Biochemist: The target is GX532_01655, a UPF0342 protein from Bacillota, or possibly one domain of it. The binder is an antibody Fv.

Target sequence: MIYDQAHKLARAIRASSEYRDLKAAQKQLEKNEESQKVLHDFQAKQFEIQTLQMLGQEVSLEKKEEFEKMSEVLQFHPTVQDYLQAEYRMIKIMGDIQKIITDALGLDRFEVEE

Starting design: VH: QVQLQQSDAELVKPGASVKISCKASGYYNTFDSVHWAKQKPEQGLEWIGYIRLYDGKTKYNEKFKGKATLTADKSSSTAYMQLNSLTSEDSAVYFCKRWSTPHWGQGTTLTVSS VL: DIQMTQSPASLSVSVGETVTITCRASENIDDKLAWYQQKQGKSPQLLVYAADKLMDGVPSRFSGSGSGTQYSLKINSLQSEDFGSYYCQHYDLGIRTFGGGTRLEIK

Predicted complex (target, then binder):
């Protein structure tokens, strides 16, 4: 049954080191308001730039330099770095799972040439 | 957790070229950069330059223009530094560092000997 | 190009003494200054950023100060593990400039 397999997959994900690292990073981040603000500000700027890119707009040199300057702060906040790394690994696993499923089903009608 | 793995020590002759690698693992920020520094035995640190992994933008300390060439391979998360026309003055330990983290690679010792 | 002048180049001191290392920038760097410690055979370790902010885990006997073009690292009550080399570094928009370093040796 499809849903039994989905539940097994969810349990496997919860048992992964990637999930444990994410939960541990979240817990450490919750202890520090300054780090939470740094993360929020960084993600807001990152989202702004990603939105411009999705709209087909060129990201200006000034905007890139602003983001580089803001990103410089990350080196001073290891709890934010740990969270971003753990989040990235989880996003990658979820994307890999999605690709396995879509490849197996042939659901690639909008696939773009590489 | 930052994991920068540099290539092994090199022993080369004057006039040769060498290519040092710096492989990153874990989180990969789109605008992250890899910085390079030189340290001669029992001397200070000199900044060489950086390469931005997203688009390959480079910036060099003027002292190292023409000596060092920075490249990157996004698919392998590896940055490279090529040093040309080697002399005994190029004998040093070379470090890489990601911009977004306070940690440095382990260093690669280059010995230029006739 | 911003030049960083660090002094002294070396110090010979005893455990328990207080040490001050200075770093002068050729122009105003707006507190974009870091201090690194490097023990022999090791990679540099960040101690202070933004002129006066300590990294987590750095002992409180370390302190950074200064503004504009003049900056200092002070180490109170030196411990045996504090001997090594110290570097100031200016950082801005991807540019990194190191001071010449200070070697701190046991007397």
């Amino acid at each position: 049954m499809i849903y039994d397999q989905a539940h097994k997959l969810a349990r496997a994900i919860r048992a992964s080191s990637e999930y444990r690292d994410l939960k541990a990073a979240q817990k450490q981040l919750e202890k520090n308001e300054e780090s939470q603000k740094v993360l929020h500000d960084f993600q807001a700027k990152q989202f702004e730039i990603q939105t411009l890119q999705m709209l087909g707009q060129e990201v200006s040199l000034e905007k890139k330099e602003e983001f580089e300057k803001m990103s410089e702060v990350l080196q001073f906040h290891p709890t934010v770095q740990d969270y971003l790394q753990a989040e990235y690994r989880m996003i990658k696993i979820m994307g890999d799972i999605q690709k396995i499923i879509t490849d197996a089903l042939g659901l690639d009608r909008f696939e773009v040439e590489e | 957790q930052v994991q920068l793995q540099q290539s092994d020590a090199e022993l080369v002759k004057p006039g040769a070229s060498v290519k040092i690698s710096c492989k990153a693992s874990g989180y990969y920020n789109t605008f992250d950069s890899v910085h390079w520094a030189k340290q001669k035995p029992e001397q200070g640190l000199e900044w060489i330059g950086y390469i931005r992994l997203y688009d390959g933008k480079t910036k060099y300390n003027e002292k190292f223009k023409g000596k060092a060439t920075l490249t990157a391979d996004k698919s392998s998360s590896t940055a490279y530094m090529q040093l040309n026309s080697l002399t005994s003055e190029d004998s040093a330990v070379y470090f890489c560092k990601r911009w977004s983290t306070p940690h440095w690679g382990q260093g690669t010792t280059l010995t230029v000997s006739s | 190009d911003i030049q960083m002048t660090q002094s002294p180049a070396s110090l010979s001191v005893s455990v328990g003494e207080t040490v001050t290392i200075t770093c002068r920038a050729s122009e105003n760097i707006d507190d974009k200054l870091a201090w690194y410690q490097q023990k022999q055979g090791k990679s540099p370790q960040l101690l202070v950023y933004a002129a006066d902010k300590l990294m987590d885990g750095v002992p409180s006997r370390f302190s950074g100060s200064g503004s504009g073009t003049q900056y200092s690292l002070k180490i109170n009550s030196l411990q045996s593990e504090d001997f090594g080399s110290y570097y100031c570094q200016h950082y801005d928009l991807g540019i990194r400039t190191f001071g010449g370093g200070t070697r701190l040796e046991i007397k």

What is the site like?

Structural biologist: It is mostly helical, mixing charged, polar and hydrophobic side chains. Every structure and binding effect here is inferred by computation, not observed. Numbering runs sequentially along each chain; binder residues carry VH or VL, and the rest are the target's. Each step modifies the reference, our best design so far. That is initially the starting design, which has no reliable predicted pose.

Biochemist: We begin with VH Tyr28→Phe and VH Ser33→Arg, with no known contacts to go on. Is affinity gained or lost?

Structural biologist: Neither, by prediction. The pose stays uncertain, so these substitutions are apparently not enough, and the reference stands.

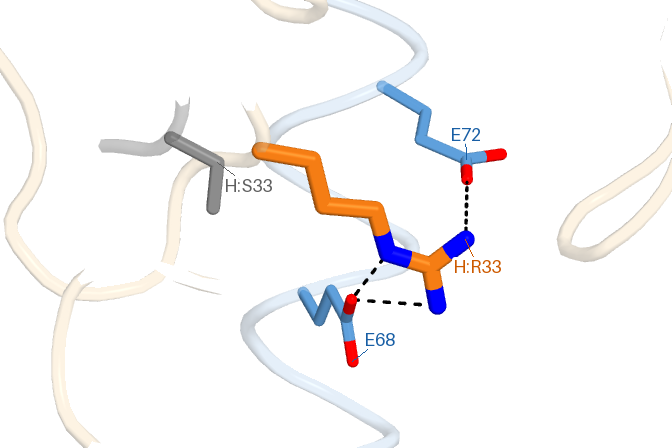
VH Ser33→Arg with target Glu68 and Glu72; close-ups show old side chains gray, new ones orange and target residues blue. In every panel, a dashed line is a polar contact in that particular model; a bond that most other predictions lack is treated as absent in the text.

Biochemist: Would VH Tyr27→Phe with VL Tyr91→Phe, again lacking defined contacts, bind less well?

Structural biologist: Yes, less well in the model. Each loses a hydroxyl, but without a trustworthy pose I can't say why that matters. We keep neither.

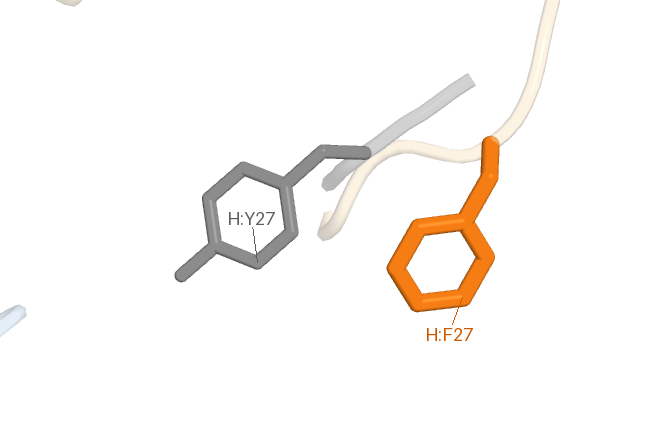
VH Tyr27→Phe, with the old binder laid onto the new pose and no target residue close enough to draw.

Biochemist: Should VH Phe31→Tyr, VH Ser33→Arg and VH Thr101→Leu, all at positions with unknown contacts, count as a downgrade?

Structural biologist: No, a large predicted upgrade, and the new reference. VH Tyr31 rests against Ile49, Lys64 and Phe67 and hydrogen-bonds to Gln53. VH Arg33 forms a salt bridge with Glu68, while VH Leu101 grazes Gln75 and Gln81. Ring packing beside a charge pair plausibly anchors the binder, though no substitution earns credit alone.

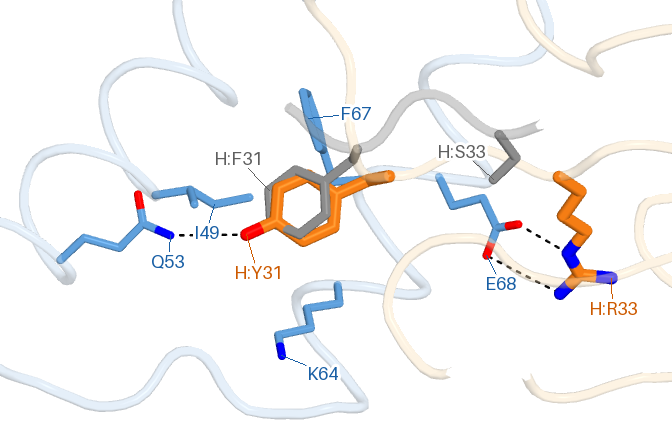
VH Phe31→Tyr and VH Ser33→Arg with target Ile49, Gln53, Lys64, Phe67 and Glu68.

Biochemist: Now VH Tyr31→Trp alters that ring, alongside VH Asp55→Phe and VL Arg96→Met, where neither residue has a lasting contact. Is the binder likely stickier?

Structural biologist: No, it is predicted to be far less sticky, with no dependable pose. Tryptophan may be too bulky there, although removing charges elsewhere could also matter. The reference holds.

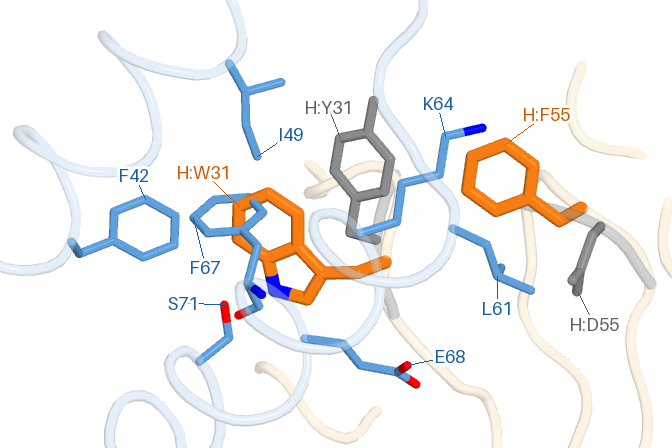
VH Tyr31→Trp and VH Asp55→Phe laid onto the earlier pose, with target residues including Ile49, Lys64 and Phe67.

Biochemist: What would you expect from VH Tyr27→Arg, VH Arg33→His and VL Tyr49→Arg? The originals respectively brush Gln85 and Tyr88, pair with Glu68, and lie against Phe76.

Structural biologist: Expect much weaker binding, so we discard them. The pose becomes unreliable. Histidine, shorter and mostly neutral, probably cannot maintain the salt bridge, and arginine may suit Phe76 less than a ring does.

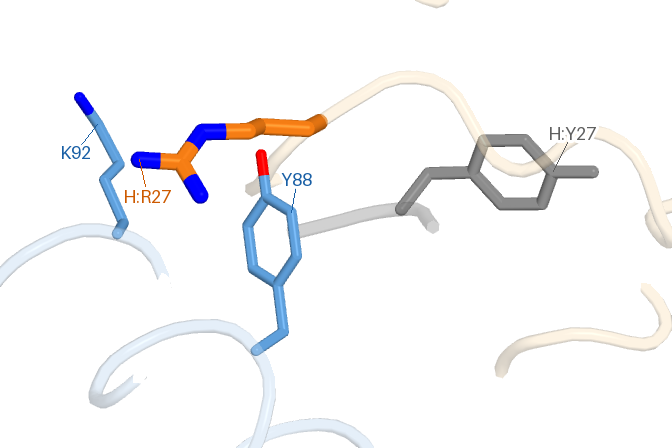
VH Tyr27→Arg laid onto the earlier pose, with target Tyr88 and Lys92.

Biochemist: Take VH Tyr28→Thr, with no persistent contact, and VH Tyr31→Met, at the ring touching Ile49, Gln53, Lys64 and Phe67. Gain or loss?

Structural biologist: A predicted loss, so no change of reference. VH Thr28 stays unengaged. VH Met31 retains Lys64 and Phe67 but loses Ile49 and the Gln53 hydrogen bond, suggesting a flexible chain only partly replaces tyrosine.

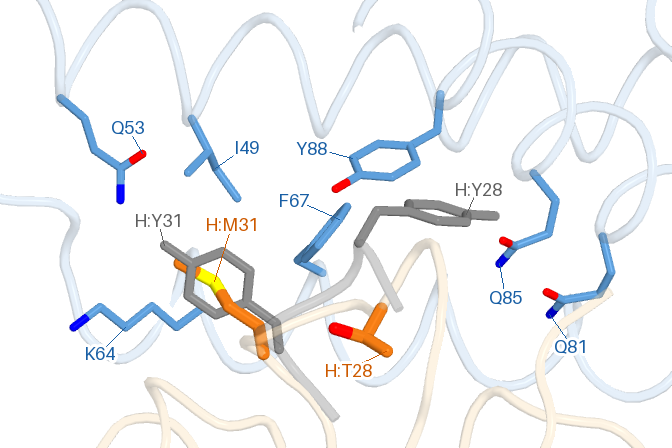
VH Tyr31→Met and VH Tyr28→Thr with target residues including Ile49, Gln53, Lys64 and Phe67.

Biochemist: VH Tyr31→Ser changes the same ring, and VL Lys53→Gln replaces a salt-bridge partner of Glu34. Would that bind less well?

Structural biologist: Yes, far less well as modelled, and we drop both. No convincing pose remains. Serine offers little packing surface and glutamine no charge; either could be responsible.

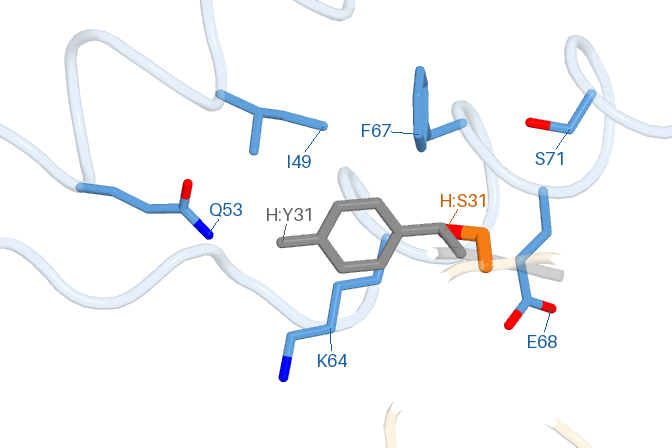
VH Tyr31→Ser with target residues including Ile49, Gln53, Lys64 and Phe67.

Biochemist: VH Tyr54 touches Lys64 and hydrogen-bonds to Glu68; VH Leu101 skims Gln75 and Gln81. Is VH Tyr54→Ser with VH Leu101→Gly a downgrade?

Structural biologist: Yes, a large computed downgrade, also set aside. The binder's placement becomes uncertain. Serine probably cannot span tyrosine's contacts, and glycine may loosen CDR-H3.

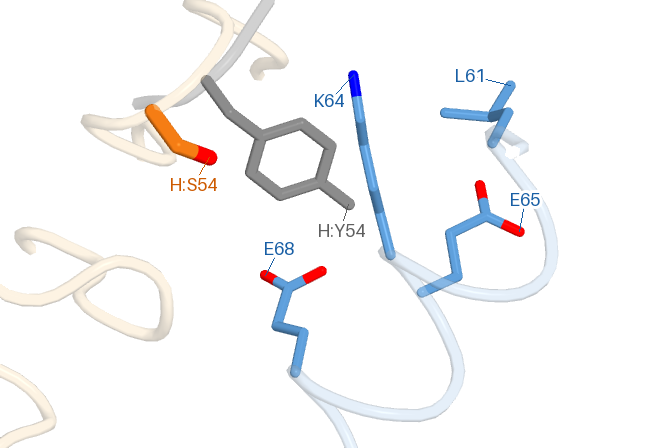
VH Tyr54→Ser laid onto the earlier pose, with target Leu61, Lys64, Glu65 and Glu68.

Biochemist: Next are VH Tyr28→Ile, VH Tyr31→Phe and VH Leu101→Thr. The first position is unengaged, the second includes the Gln53 bond, and the third has glancing contacts. Stickier?

Structural biologist: No, predicted far less sticky, without a credible pose, so the reference stays. Two of these restore starting residues, suggesting that VH Tyr31, VH Leu101 or both help settle this design.

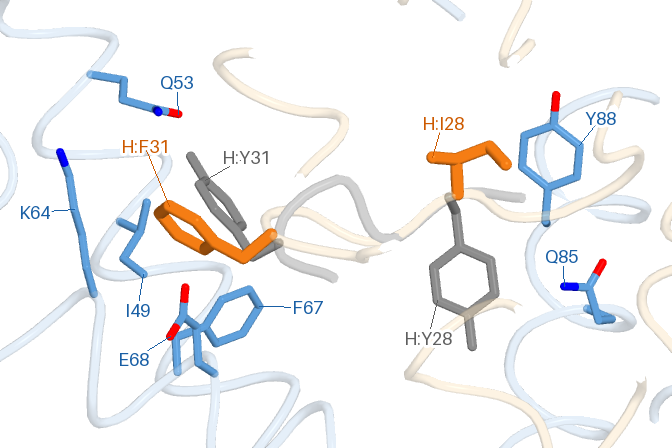
VH Tyr31→Phe and VH Tyr28→Ile with target residues including Gln53, Phe67 and Tyr88.

Biochemist: What about VH Arg33→Asp, VL Tyr49→Val and VL Leu93→Asp? The arginine pairs with Glu68, the tyrosine meets Phe76, and the leucine touches nothing consistently.

Structural biologist: Expect much weaker binding; none is retained. The model no longer places the binder reliably. Aspartate would likely repel Glu68, and valine offers Phe76 less surface.

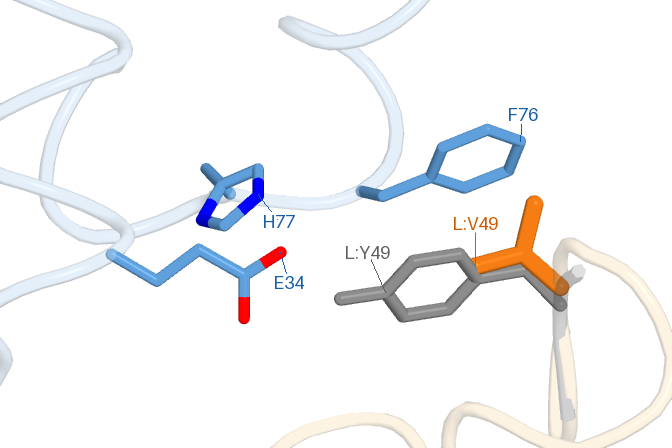
VL Tyr49→Val laid onto the earlier pose, with target Glu34, Phe76 and His77.

Biochemist: Do VH Tyr28→Leu, VH Asn29→Phe and VH Tyr31→Gly gain affinity or lose it? The first position is free, the second grazes Phe42, Phe67 and Ser71, and the third holds the ring against Phe67.

Structural biologist: They lose heavily in the prediction and are discarded. The pose is unresolved. Glycine removes the ring's packing entirely, and the added phenylalanine might crowd its surroundings.

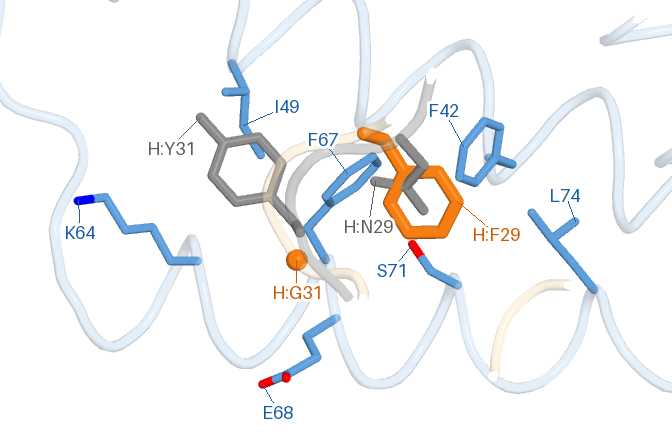
VH Tyr31→Gly and VH Asn29→Phe with target residues including Phe42, Ile49, Phe67 and Ser71.

Biochemist: Would VH Tyr28→Ile, at the unengaged position, with VH Arg33→Ser, at the Glu68 salt bridge, bind less well?

Structural biologist: Yes, predicted less well, leaving the reference unchanged. VH Ile28 stays free, and VH Ser33 hydrogen-bonds to Glu68. VH Asn29 settles against Phe67 and VL Asp56 against Pro78, but VH Ser100 loses its backbone bond to Gln81. The pose survives, so the salt bridge looks helpful rather than indispensable.

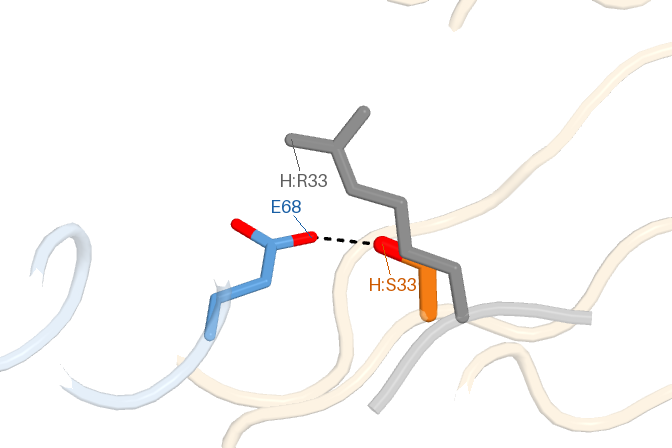
VH Arg33→Ser with target Glu68.

Biochemist: VH Trp99 leans on Glu72, while VL Ile29 has no regular partner. Is VH Trp99→Thr with VL Ile29→Lys a downgrade?

Structural biologist: No, a large predicted upgrade, which becomes the reference. VH Thr99 makes a backbone hydrogen bond to Gln75; VL Lys29 remains unengaged. VH Tyr27 gains Phe42, VH Tyr54 gains Leu61, and VL Leu93 gains Glu72. Removing bulk may let the loops seat better, though the lysine could contribute indirectly.

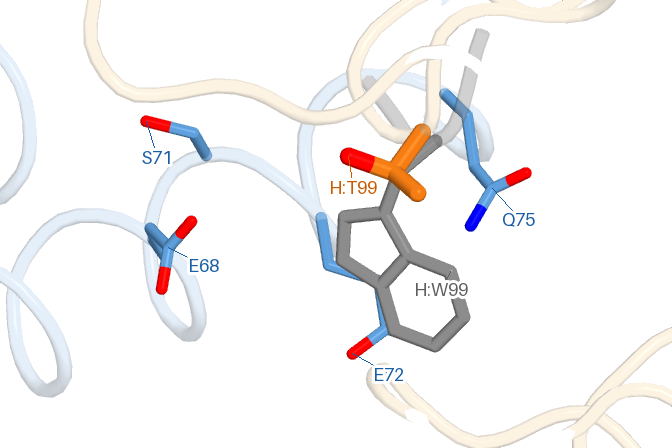
VH Trp99→Thr with target Glu68, Ser71, Glu72 and Gln75.

Biochemist: VH Gly26 brushes Gln85 and Tyr88, VH Tyr54 covers Leu61 and Lys64, and VH Ser100 touches Ser71, with backbone bonds to Gln75 and Gln81. Would VH Gly26→Asp, VH Tyr54→Val and VH Ser100→Ile be stickier?

Structural biologist: No, far less sticky by prediction, so we keep the reference. VH Asp26 gains a Lys92 salt bridge, Tyr88 packing and a Gln85 backbone bond, and VH Ile100 preserves serine's contacts. But VH Val54 disengages, and VH Tyr27 loses Phe42, Gln46 and Leu84. Valine's short reach is one plausible cause; new contacts evidently need not mean improvement.

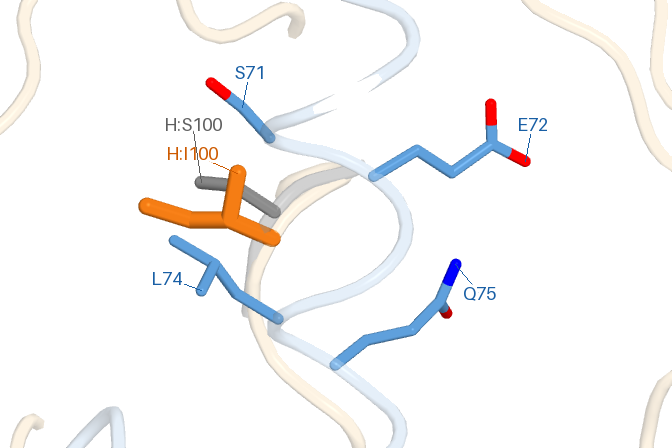
VH Ser100→Ile with target Ser71, Glu72, Leu74 and Gln75.

Biochemist: What would you expect of VH Arg52→Ser, VH Tyr54→Arg and VL Tyr91→Met? The originals respectively contact Glu65 and Glu68, Leu61 and Lys64, and Phe76.

Structural biologist: Expect much weaker binding; these go too. VH Ser52 forfeits the Glu65 salt bridge. VH Arg54 pairs with Glu68 but brings positive charge beside Lys64, and VH Tyr31 loses Ile49 and Gln53. VL Met91 still meets Phe76, so I suspect the CDR-H2 changes.

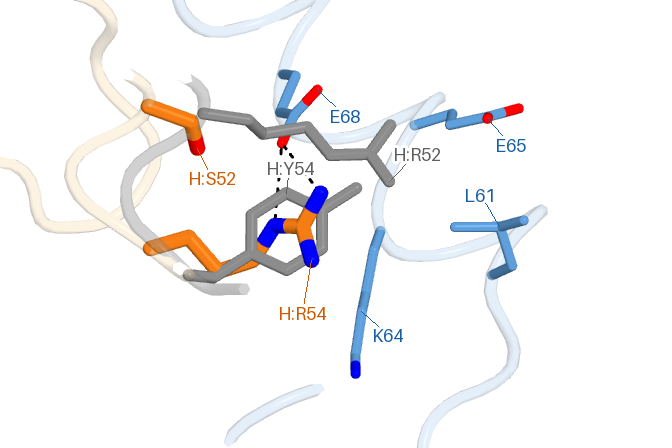
VH Tyr54→Arg and VH Arg52→Ser with target Leu61, Lys64, Glu65 and Glu68.

Biochemist: Consider VH Gly26→Asn, lightly touching Gln85 and Tyr88, with VH Pro102→Gln, which sits against Gln75 and Gln81. Gain or loss?

Structural biologist: A predicted gain, and our new reference. VH Asn26 makes a backbone bond to Gln85, while VH Gln102 just brushes Gln75 and Pro78. VH Tyr28 takes over Phe42, and both it and VH Tyr27 hydrogen-bond to Gln81. This CDR-H1 rearrangement may explain the gain. VH Tyr27 again leaves Phe42, Gln46 and Leu84, so those particular contacts seem replaceable.

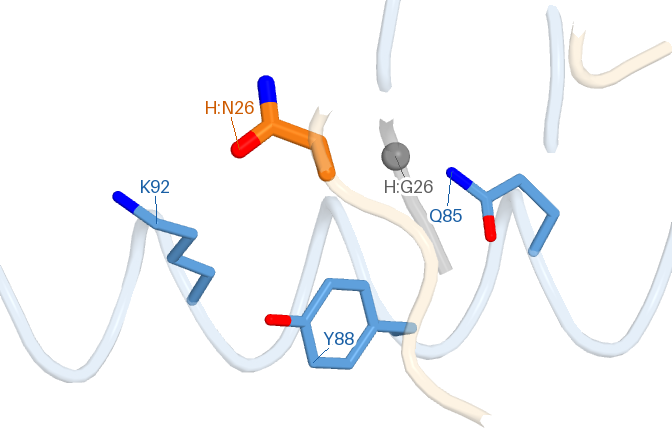
VH Gly26→Asn with target Gln85, Tyr88 and Lys92.

Biochemist: VH Tyr31 now meets Lys64 and Phe67, with a backbone bond to Ser71, and VH Gln102 has those light contacts. Would VH Tyr31→Phe with VH Gln102→Pro bind less well?

Structural biologist: No, about as well in the model, and the reference stays. VH Phe31 keeps the same contacts, and VH Pro102 rests on Gln75. The hydroxyl appears dispensable in this pose, and the previous gain probably owes more to VH Asn26 than to VH Gln102.

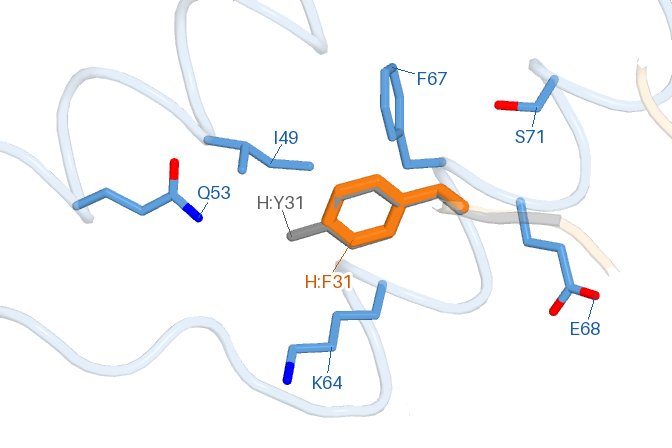
VH Tyr31→Phe with target residues including Lys64, Phe67 and Ser71.

Biochemist: Which design is best overall, and what does this target want?

Structural biologist: The best carries VH Asn26, VH Tyr31, VH Arg33, VH Thr99, VH Leu101, VH Gln102 and VL Lys29. It is predicted to bind far better than the start, with a confidently modelled interface.

Final design: VH: QVQLQQSDAELVKPGASVKISCKASNYYNTYDRVHWAKQKPEQGLEWIGYIRLYDGKTKYNEKFKGKATLTADKSSSTAYMQLNSLTSEDSAVYFCKRTSLQHWGQGTTLTVSS VL: DIQMTQSPASLSVSVGETVTITCRASENKDDKLAWYQQKQGKSPQLLVYAADKLMDGVPSRFSGSGSGTQYSLKINSLQSEDFGSYYCQHYDLGIRTFGGGTRLEIK

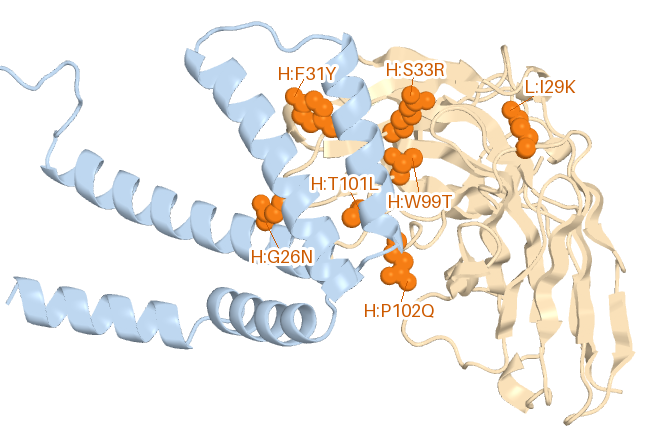
The whole final complex, target pale blue and binder pale orange, with side chains that differ from the start as orange spheres.

Structural biologist: The predictions favor aromatic packing beside matched charges. VH Tyr31, or phenylalanine in the final pose, covers Lys64 and Phe67; VH Tyr54 meets Lys64 and Glu68; and VH Tyr28 lies against Phe42, Leu84, Gln85 and Tyr88. VL Leu46, VL Tyr49, VL Met55 and VL Tyr91 surround Phe76. The acidic stretch suits arginines: VH Arg52 for Glu65, VH Arg33 for Glu68, and VL Arg96 for Glu72. Backbone bonds from VH Asn26, VH Thr99 and VH Ser100 engage Gln85, Gln75 and Gln81.

With the caution that substitutions come in groups, the predictions favor avoiding small residues or tryptophan at VH position 31, bulk at VH position 99, short or positive side chains at VH position 54, and acidic residues facing Glu68.